Target, a DOG1 domain-containing protein from Artemisia annua: MKTPMPFCEELTVVAGSPFVRDMMIVKFQREVDVLLLDEGELRKKAKEIRNRVAERDMLLGELEHLAVFDSASQSICELSKLQTQDLTEVASILVNVMKKQTRASELLGVIENLKKLPY

Starting design, a 65-residue minibinder: MSKTKRDEFRELLKILDEFFEVLDRFLDFLSSDDSGDSSEVLGELAKKLERLAKKLDRQIKKMKE

The predicted pose of the binder on its target:
């Protein structure tokens, strides 16, 4: 996480005028805004799926008391498959959340460096 | 199916909840208008997020086979 982005480092060094610096700041801030908005939607979706998994876990607990019946055993199998699918989907979503957060954080660092350029 | 499998699902839920808590803290800190001290805290929170994401990935792979 502490490694600076090579592309962003080059951009902070090359801004040679206040006008160019300001235009770069506006551009990067717009990208940050989109990234954080997209991340928020992914977080919401992940939390909704997490809640579904938690509710299904309660049902699994009740069905396990009834496992001596064949119909309960089949339902436990089906619900367990859904748990696996949902948890896999959440993990995939969180990878994308991490990517968007990392990129947004790097761009905010670039913006701060641009603001500090002497003119 | 087994109690062991259900225990694995519940462990994954715990990891997810911790991830969301750390992520919420990270985003709150990222959006604050704060000076120099915040970069060290953000670094620590980002490391924690990375560890939790890796733990989650390992647990899911274990759960599948």
């Amino acid at each position: 996480m502490k490694t600076p982005m090579p592309f962003c480092e080059e951009l902070t060094v090359v801004a040679g005028s206040p006008f160019v610096r300001d235009m770069m700041i506006v551009k990067f801030q717009r990208e940050v805004d989109v990234l954080l908005l997209d991340e928020g939607e992914l977080r919401k979706k992940a939390k909704e799926i997490r809640n579904r998994v938690a509710e299904r876990d309660m049902l699994l607990g009740e069905l396990e008391h009834l496992a001596v019946f064949d119909s309960a055993s089949q339902s436990i199998c089906e619900l367990s498959k859904l748990q696996t699918q949902d948890l896999t989907e959440v993990a995939s979503i969180l990878v994308n959340v991490m990517k968007k957060q990392t990129r947004a954080s790097e761009l905010l660092g670039v913006i701060e460096n641009l603001k500090k350029l002497p003119y | 199916m087994s109690k062991t499998k259900r225990d694995e699902f519940r462990e994954l839920l715990k990891i997810l909840d911790e991830f969301f808590e750390v992520l919420d803290r990270f985003l709150d800190f990222l959006s604050s208008d704060d000076s120099g001290d915040s970069s060290e805290v953000l670094g620590e929170l980002a490391k924690k997020l990375e560890r939790l994401a890796k733990k989650l990935d390992r647990q899911i792979k274990k759960m599948k086979e």

The site runs along the target's helices, where a nonpolar strip (L87, V90, A91, L94, V97, M98) lies beside a charged one (E39, R43, K47, R50, D57, E64). The binder's first helix lies against both, while its second follows the nonpolar side. All structures and binding effects described here are computed, and none has been measured. Each design is compared with the current lead, which at first is the starting design.

## Design 1: L16Q

What happens when L16Q puts an amide in the middle of the binder's first helix?

Result: Predicted binding is weaker, and the lead is unchanged. Binder L16 rests against target R50 and V90, whereas Q16 meets target Q83 in a different binding arrangement. The original spot probably suits a hydrocarbon better than an amide that needs hydrogen-bond partners.

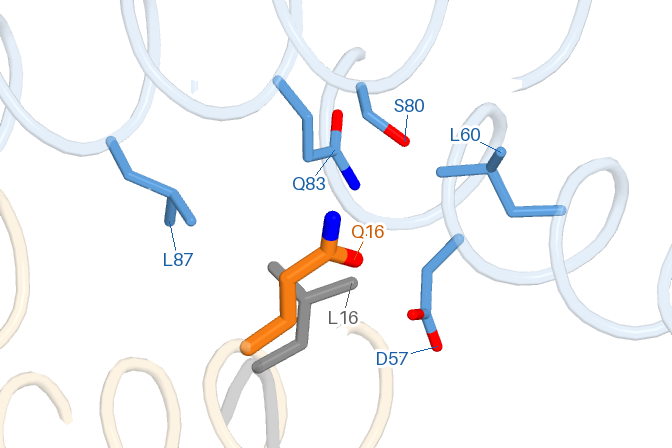
L16Q near target Q83 and L87, with the old binder overlaid on the new pose, the old side chain gray, the new one orange and target residues blue. In every panel, a dashed line is a polar contact in that particular model; the description keeps to bonds found in a majority of the models.

## Design 2: L12F/A46F

How does the binder fare with L12F/A46F, which adds an aromatic ring to each helix?

Result: It comes out far behind in the prediction and is set aside. In the lead, binder L12 touches target L87 and binder A46 has no lasting partner. The variant docks differently, with F12 against target F19 and F46 against target E10, V13 and V14. The rings may favor a competing surface, though their separate effects are unknown.

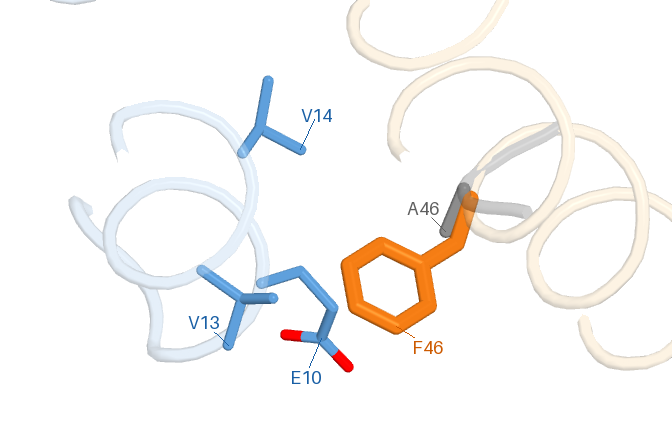
A46F beside target E10, V13 and V14, with the old binder overlaid on the new pose.

## Design 3: D24E

D24E lengthens an acid on the binder's first helix by one carbon. What follows?

Result: Predicted affinity falls sharply, so D24 stays. The aspartate forms salt bridges with target R43 and K47, but the glutamate holds no consistent contact, and binder L30 also leaves target L108. Since the charge is the same, the position of the carboxylate seems to matter.

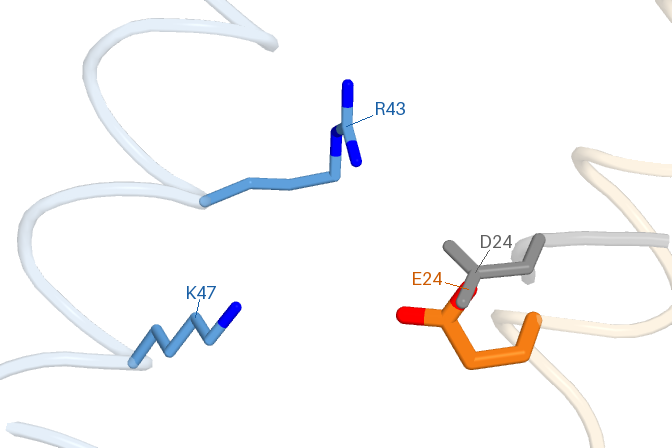
D24E with target R43 and K47.

## Design 4: M1T/L42T

What does M1T/L42T do by placing threonines at the binder's N-terminus and in its second helix?

Result: Predicted binding is much weaker, and neither replacement is kept. Binder M1 originally touches target I76, while L42 has no regular target contact. The variant cannot be placed reliably, so its contacts offer no explanation. Threonine's modest helix propensity could be a factor at position 42.

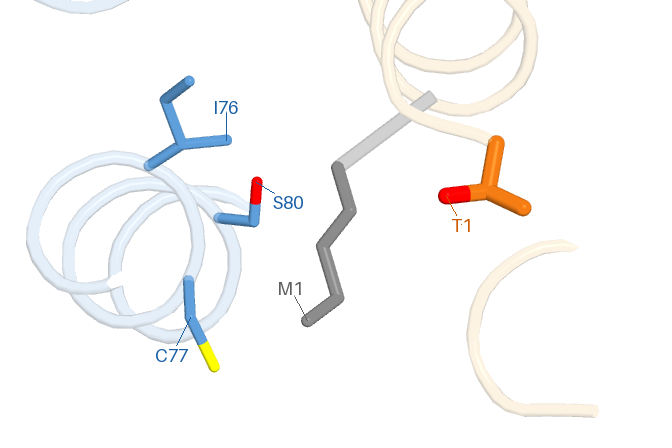
M1T overlaid on the earlier pose, near target I76, C77 and S80.

## Design 5: R10Y

How does R10Y, a change from basic to aromatic on the binder's first helix, affect the prediction?

Result: The design falls far behind the current lead. Binder R10 lies against target D57, and with tyrosine no dependable binding arrangement emerges. Losing a positive charge beside that acid is a plausible cause.

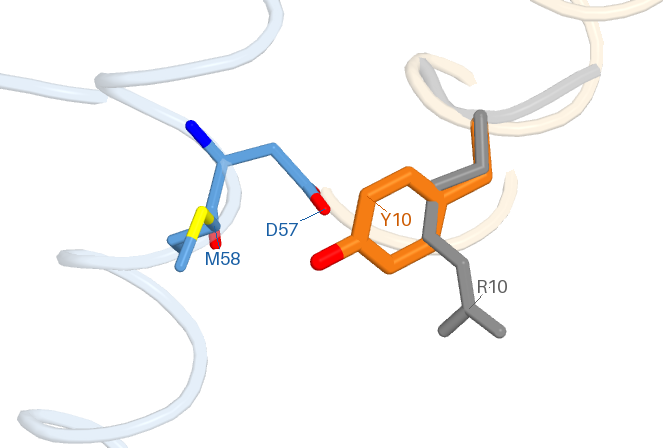
R10Y overlaid on the earlier pose, near target D57 and M58.

## Design 6: S2N/R10E

What if S2N/R10E alters the binder's opening loop and reverses the charge at position 10?

Result: Predicted affinity drops steeply, and the lead stands. Binder S2 only grazes target E64, while R10 contacts target D57. The variant's placement is uncertain. Repulsion between E10 and target D57 is conceivable, but simply losing arginine would also fit R10Y, and S2N may contribute.

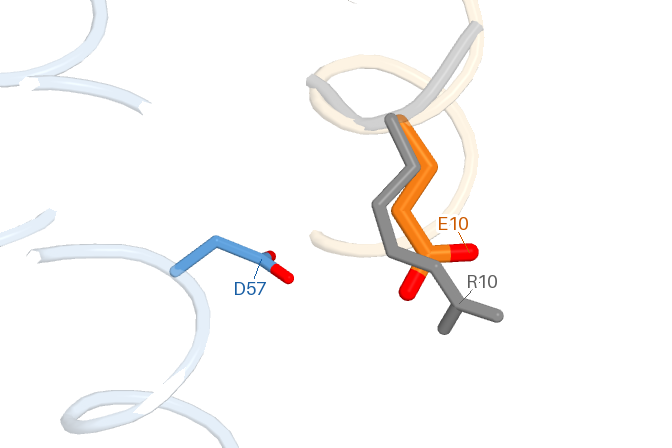
R10E overlaid on the earlier pose, beside target D57.

## Design 7: L23R/L42F

L23R/L42F gives the binder's first helix an arginine and its second a phenylalanine. Does predicted affinity rise or fall?

Result: It falls a long way in the prediction, and the pair is dropped. Binder L23 sits between target R43 and V97, whereas L42 has no stable target partner. No trustworthy complex is obtained for the variant. Arginine might be repelled by target R43, or phenylalanine might disturb the binder's own packing.

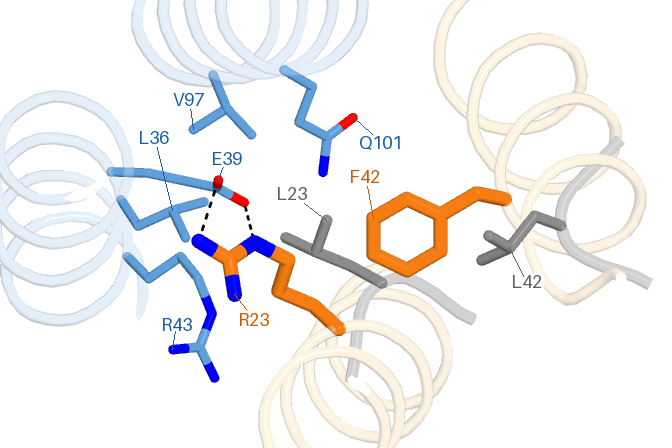
L23R/L42F with target E39, R43, V97 and Q101.

## Design 8: D17Y/F26S

What comes of D17Y/F26S, which adds a ring at one point on the binder's first helix and removes one at another?

Result: Predicted binding is far weaker, leaving the lead in place. Binder D17 pairs with target R50 in a salt bridge, and F26 leans on target Q101. Where the variant sits is unresolved. Removing the charge, shrinking the packing surface or both could account for the loss.

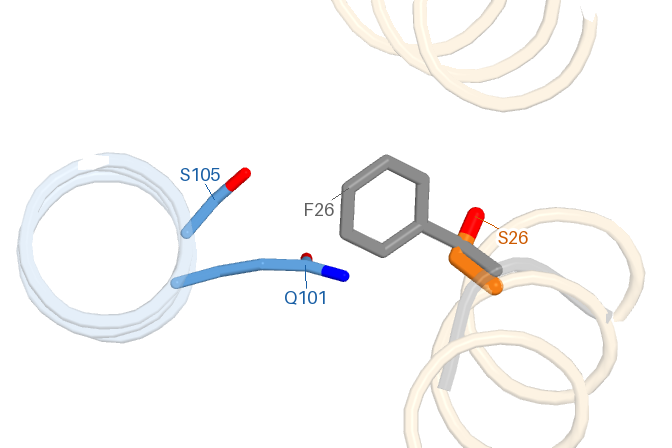
F26S overlaid on the earlier pose, near target Q101 and S105.

## Design 9: I60Q

How does the binder respond to I60Q, a polar replacement late in its second helix?

Result: It comes out far behind in the prediction, so I60 remains. The isoleucine only brushes target L87, T88 and A91. With Q60 the binder shifts, the glutamine meets target F19, and binder R6 loses its hold on target D57. Isoleucine may support the binder's fold or seating despite its light contact.

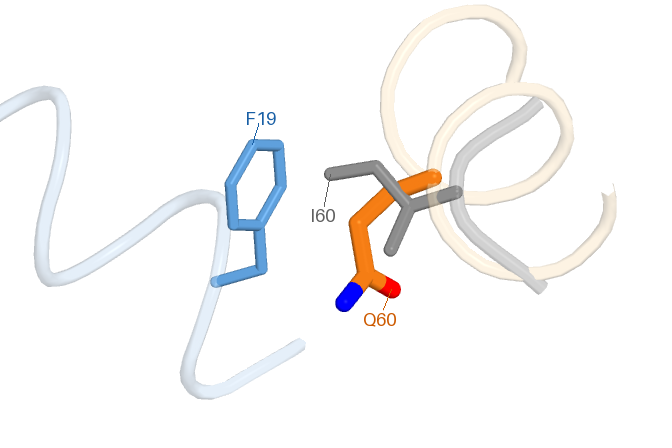
I60Q beside target F19, with the old binder overlaid on the new pose.

## Design 10: F20Y/L23E

What is the effect of F20Y/L23E, which adds a hydroxyl and an acid on neighboring turns of the binder's first helix?

Result: Predicted affinity falls, and neither replacement is adopted. Like F20, binder Y20 contacts target A46, K47 and R50. It adds hydrogen bonds to the backbone of A46 and K47 but gives up target L94. Binder E23 gains a salt bridge with target R43, yet loses leucine's contact with V97 and lies near the target's acidic E39.

Elsewhere, binder D24 parts from target K47, and binder L30 moves from target L108 to L36. The new polar bonds apparently do not repay the altered packing and the nearby like charge.

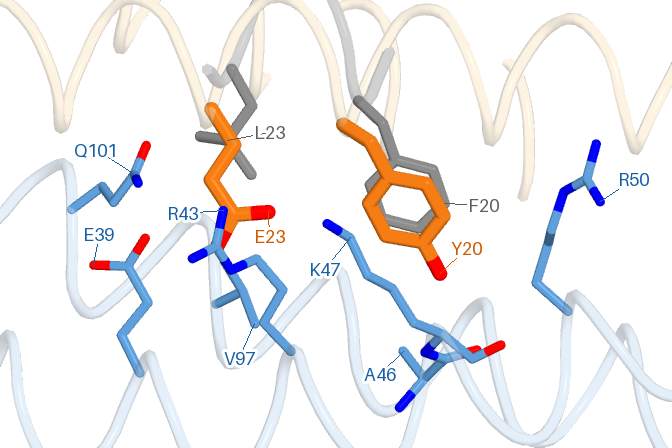
F20Y/L23E with target E39, R43, A46, K47, R50 and V97.

## Design 11: D24N

D24N turns the binder's aspartate into an amide of similar size. How does it compare?

Result: Predicted binding is much weaker, and aspartate is retained. The lead's D24 pairs with target R43 and K47, while the asparagine variant has no reliable placement. Together with D24E, this suggests that the position needs both a negative charge and a short reach.

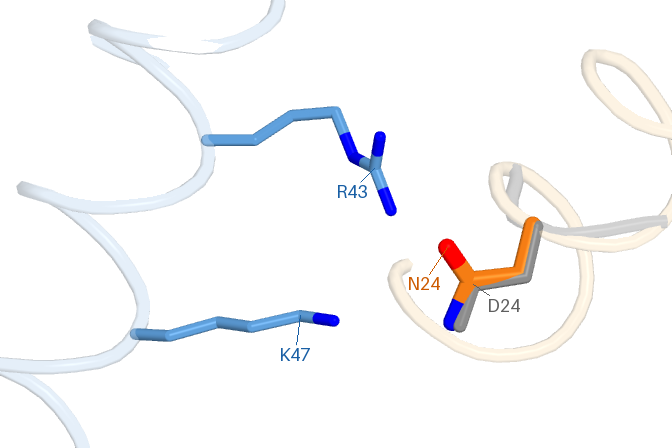
D24N overlaid on the earlier pose, near target R43 and K47.

## Design 12: L23Q/S38L

What happens with L23Q/S38L, which puts glutamine on the binder's first helix and leucine on its second?

Result: Predicted binding is stronger, and this becomes the current lead. Where L23 touched target R43 and V97, binder Q23 keeps V97 and hydrogen-bonds to the backbone of target L94. It also rests against target Q101, which bonds to Q23's own backbone. Binder L16 gains target A91, although D24 loses target K47 and L27 loses target R43.

A neutral amide seems well suited to this border between nonpolar and polar surface. Binder L38 makes no persistent target contact but could stabilize its helix, so the gain belongs to the pair.

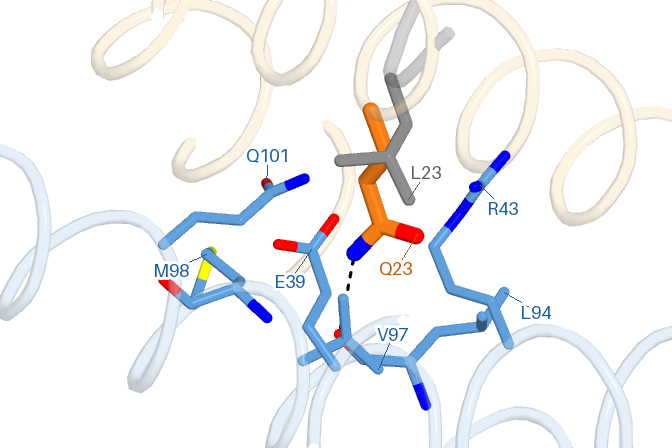
L23Q with target R43, L94, V97 and Q101.

## Design 13: F9T/L13E

With L23Q/S38L carried forward, what does F9T/L13E do by making the binder's first helix more polar?

Result: Predicted affinity falls heavily, and the pair is rejected. Binder F9 nestles among target L60, S80, Q83 and L87, of which T9 reaches only L87. Binder L13 covers target R50, V53 and A54, whereas E13 loses that packing and sits near the negative charge of target D57. Binder R6 and R10 also lose some contact with D57. Poorer filling and repulsion are both likely contributors.

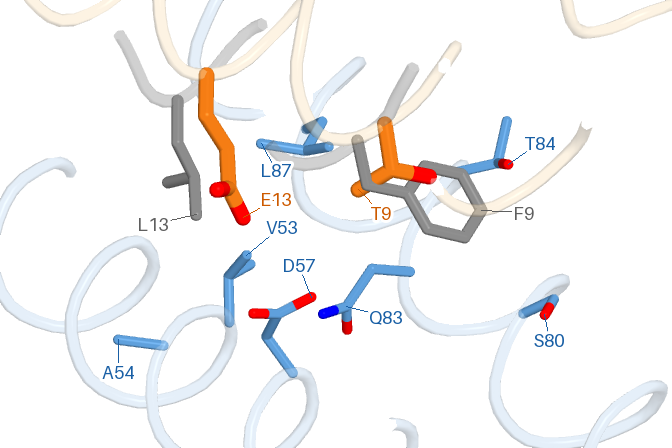
F9T/L13E with target V53, A54, D57, S80, Q83 and L87.

## Design 14: L27G/S35M

L27G/S35M removes a side chain from the binder's first helix and puts methionine in the connecting loop. Where does this design land?

Result: Far behind in the prediction, so the lead holds. Binder L27 touches target E39, and G27 has no lasting contact. M35 reaches target Q101 and A104, which serine did not. The binder shifts, restoring D24's salt bridge to target K47 but separating L13 from target R50 and F20 from target L94. Glycine may loosen the helix, or methionine may draw the binder out of position.

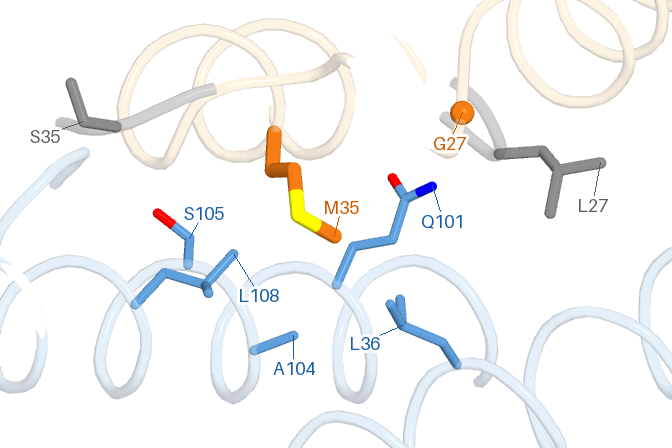
L27G/S35M near target L36, Q101 and A104, with the old binder overlaid on the new pose.

## Design 15: R10I/F19Y

How does the binder do when R10I/F19Y removes a charge from its first helix and adds a hydroxyl?

Result: Predicted binding weakens greatly, and neither replacement goes forward. In the current lead, R10 forms a salt bridge with target D57, and binder F19 lies on target L94 and M98. The variant cannot be positioned with confidence. Loss of arginine fits the earlier designs at position 10, though a hydroxyl on the nonpolar strip could add a cost.

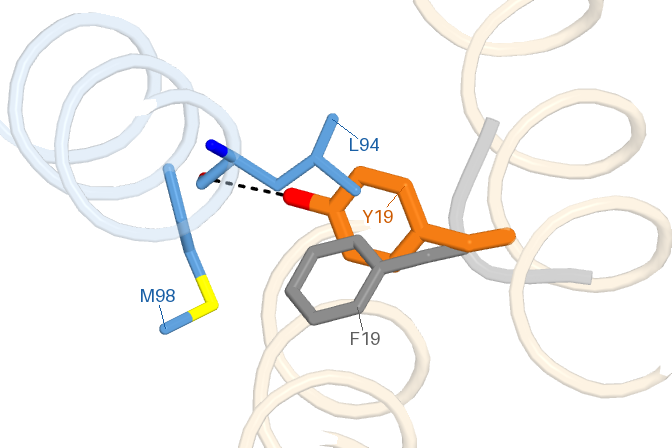
F19Y with target L94 and M98.

## Design 16: F19Y/D24V

What if the same binder tyrosine is combined with a nonpolar residue at position 24, in F19Y/D24V?

Result: The design comes out behind in the prediction and is not kept. Binder Y19 retains target L94 but loses M98, and V24 gives up the salt bridge to target R43. As the binder shifts, F20's packing and Q23's hydrogen bond with target L94 disappear. These losses plausibly explain the decline, but not why it is milder than with D24E or D24N, which were made on a different lead.

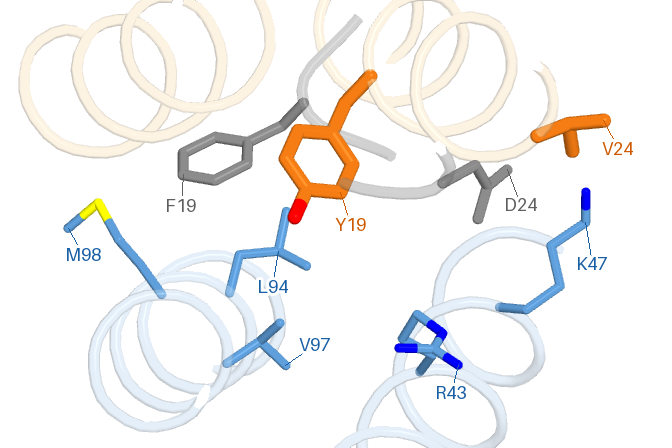
F19Y/D24V with target R43, K47, L94 and M98.

## Design 17: L49Q

What does L49Q do by exchanging leucine for an amide in the binder's second helix?

Result: Predicted affinity rises, making this the current lead. Binder Q49 preserves leucine's contact with target M98 and adds a hydrogen bond to target Q101. Binder F20 also gains target V90 and K64 gains target T84, while M63 leaves target L87. Glutamine probably fits because its carbon stem can lie against methionine while its tip reaches a polar partner.

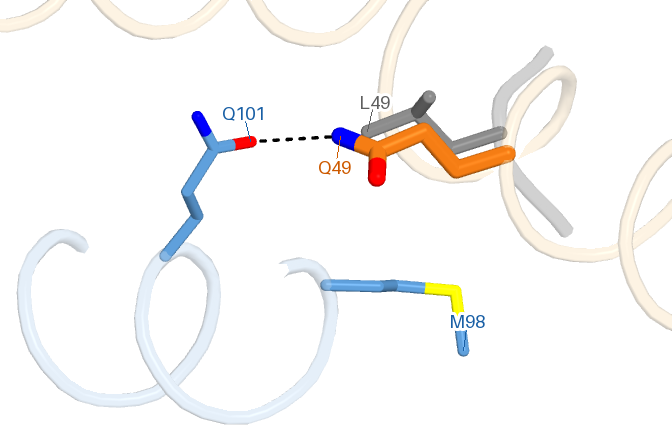
L49Q with target M98 and Q101.

## What the predictions favor

The best design overall carries L23Q/S38L/L49Q, and its predicted binding is much stronger than that of the start.

Final sequence: MSKTKRDEFRELLKILDEFFEVQDRFLDFLSSDDSGDLSEVLGELAKKQERLAKKLDRQIKKMKE

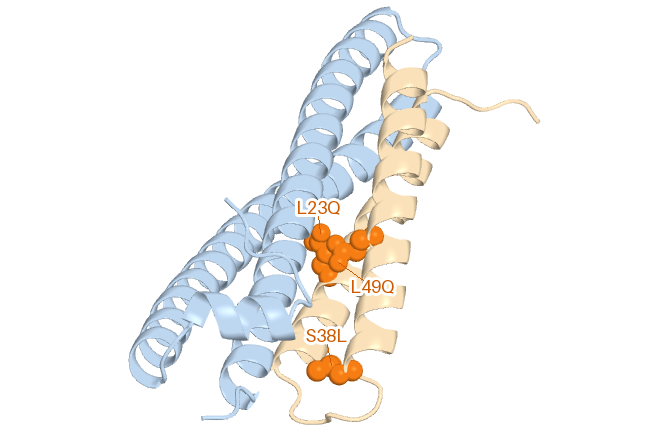
The final complex, with the target pale blue, the binder pale orange and the L23Q/S38L/L49Q side chains as orange spheres.

The predictions favor a nonpolar center. Binder F9 fills the space by target L60 and L87, L13 covers target V53 and A54, and L16, F19 and F20 follow the target strip from V90 to M98. Among these, only L16 is tested alone. Binder I60 also appears best left nonpolar, despite its marginal contact.

Along the charged strip, they favor opposite charges on the binder: R6 and R10 at target D57, D17 at target R50, and a short aspartate at position 24 facing target R43. Near target M98 and Q101, they favor glutamines at binder positions 23 and 49, which can both pack and hydrogen-bond. The evidence for Q49 is direct, while Q23 shares its credit with L38.

The predictions argue against removing binder R10, lengthening or neutralizing D24, and putting glutamine at position 16 or 60. Paired replacements also caution against a charge at position 23, tyrosine at 19 or 20, and polar residues at 9 and 13. A new polar group does best in these models where it keeps nonpolar contact and finds a hydrogen-bond partner within reach.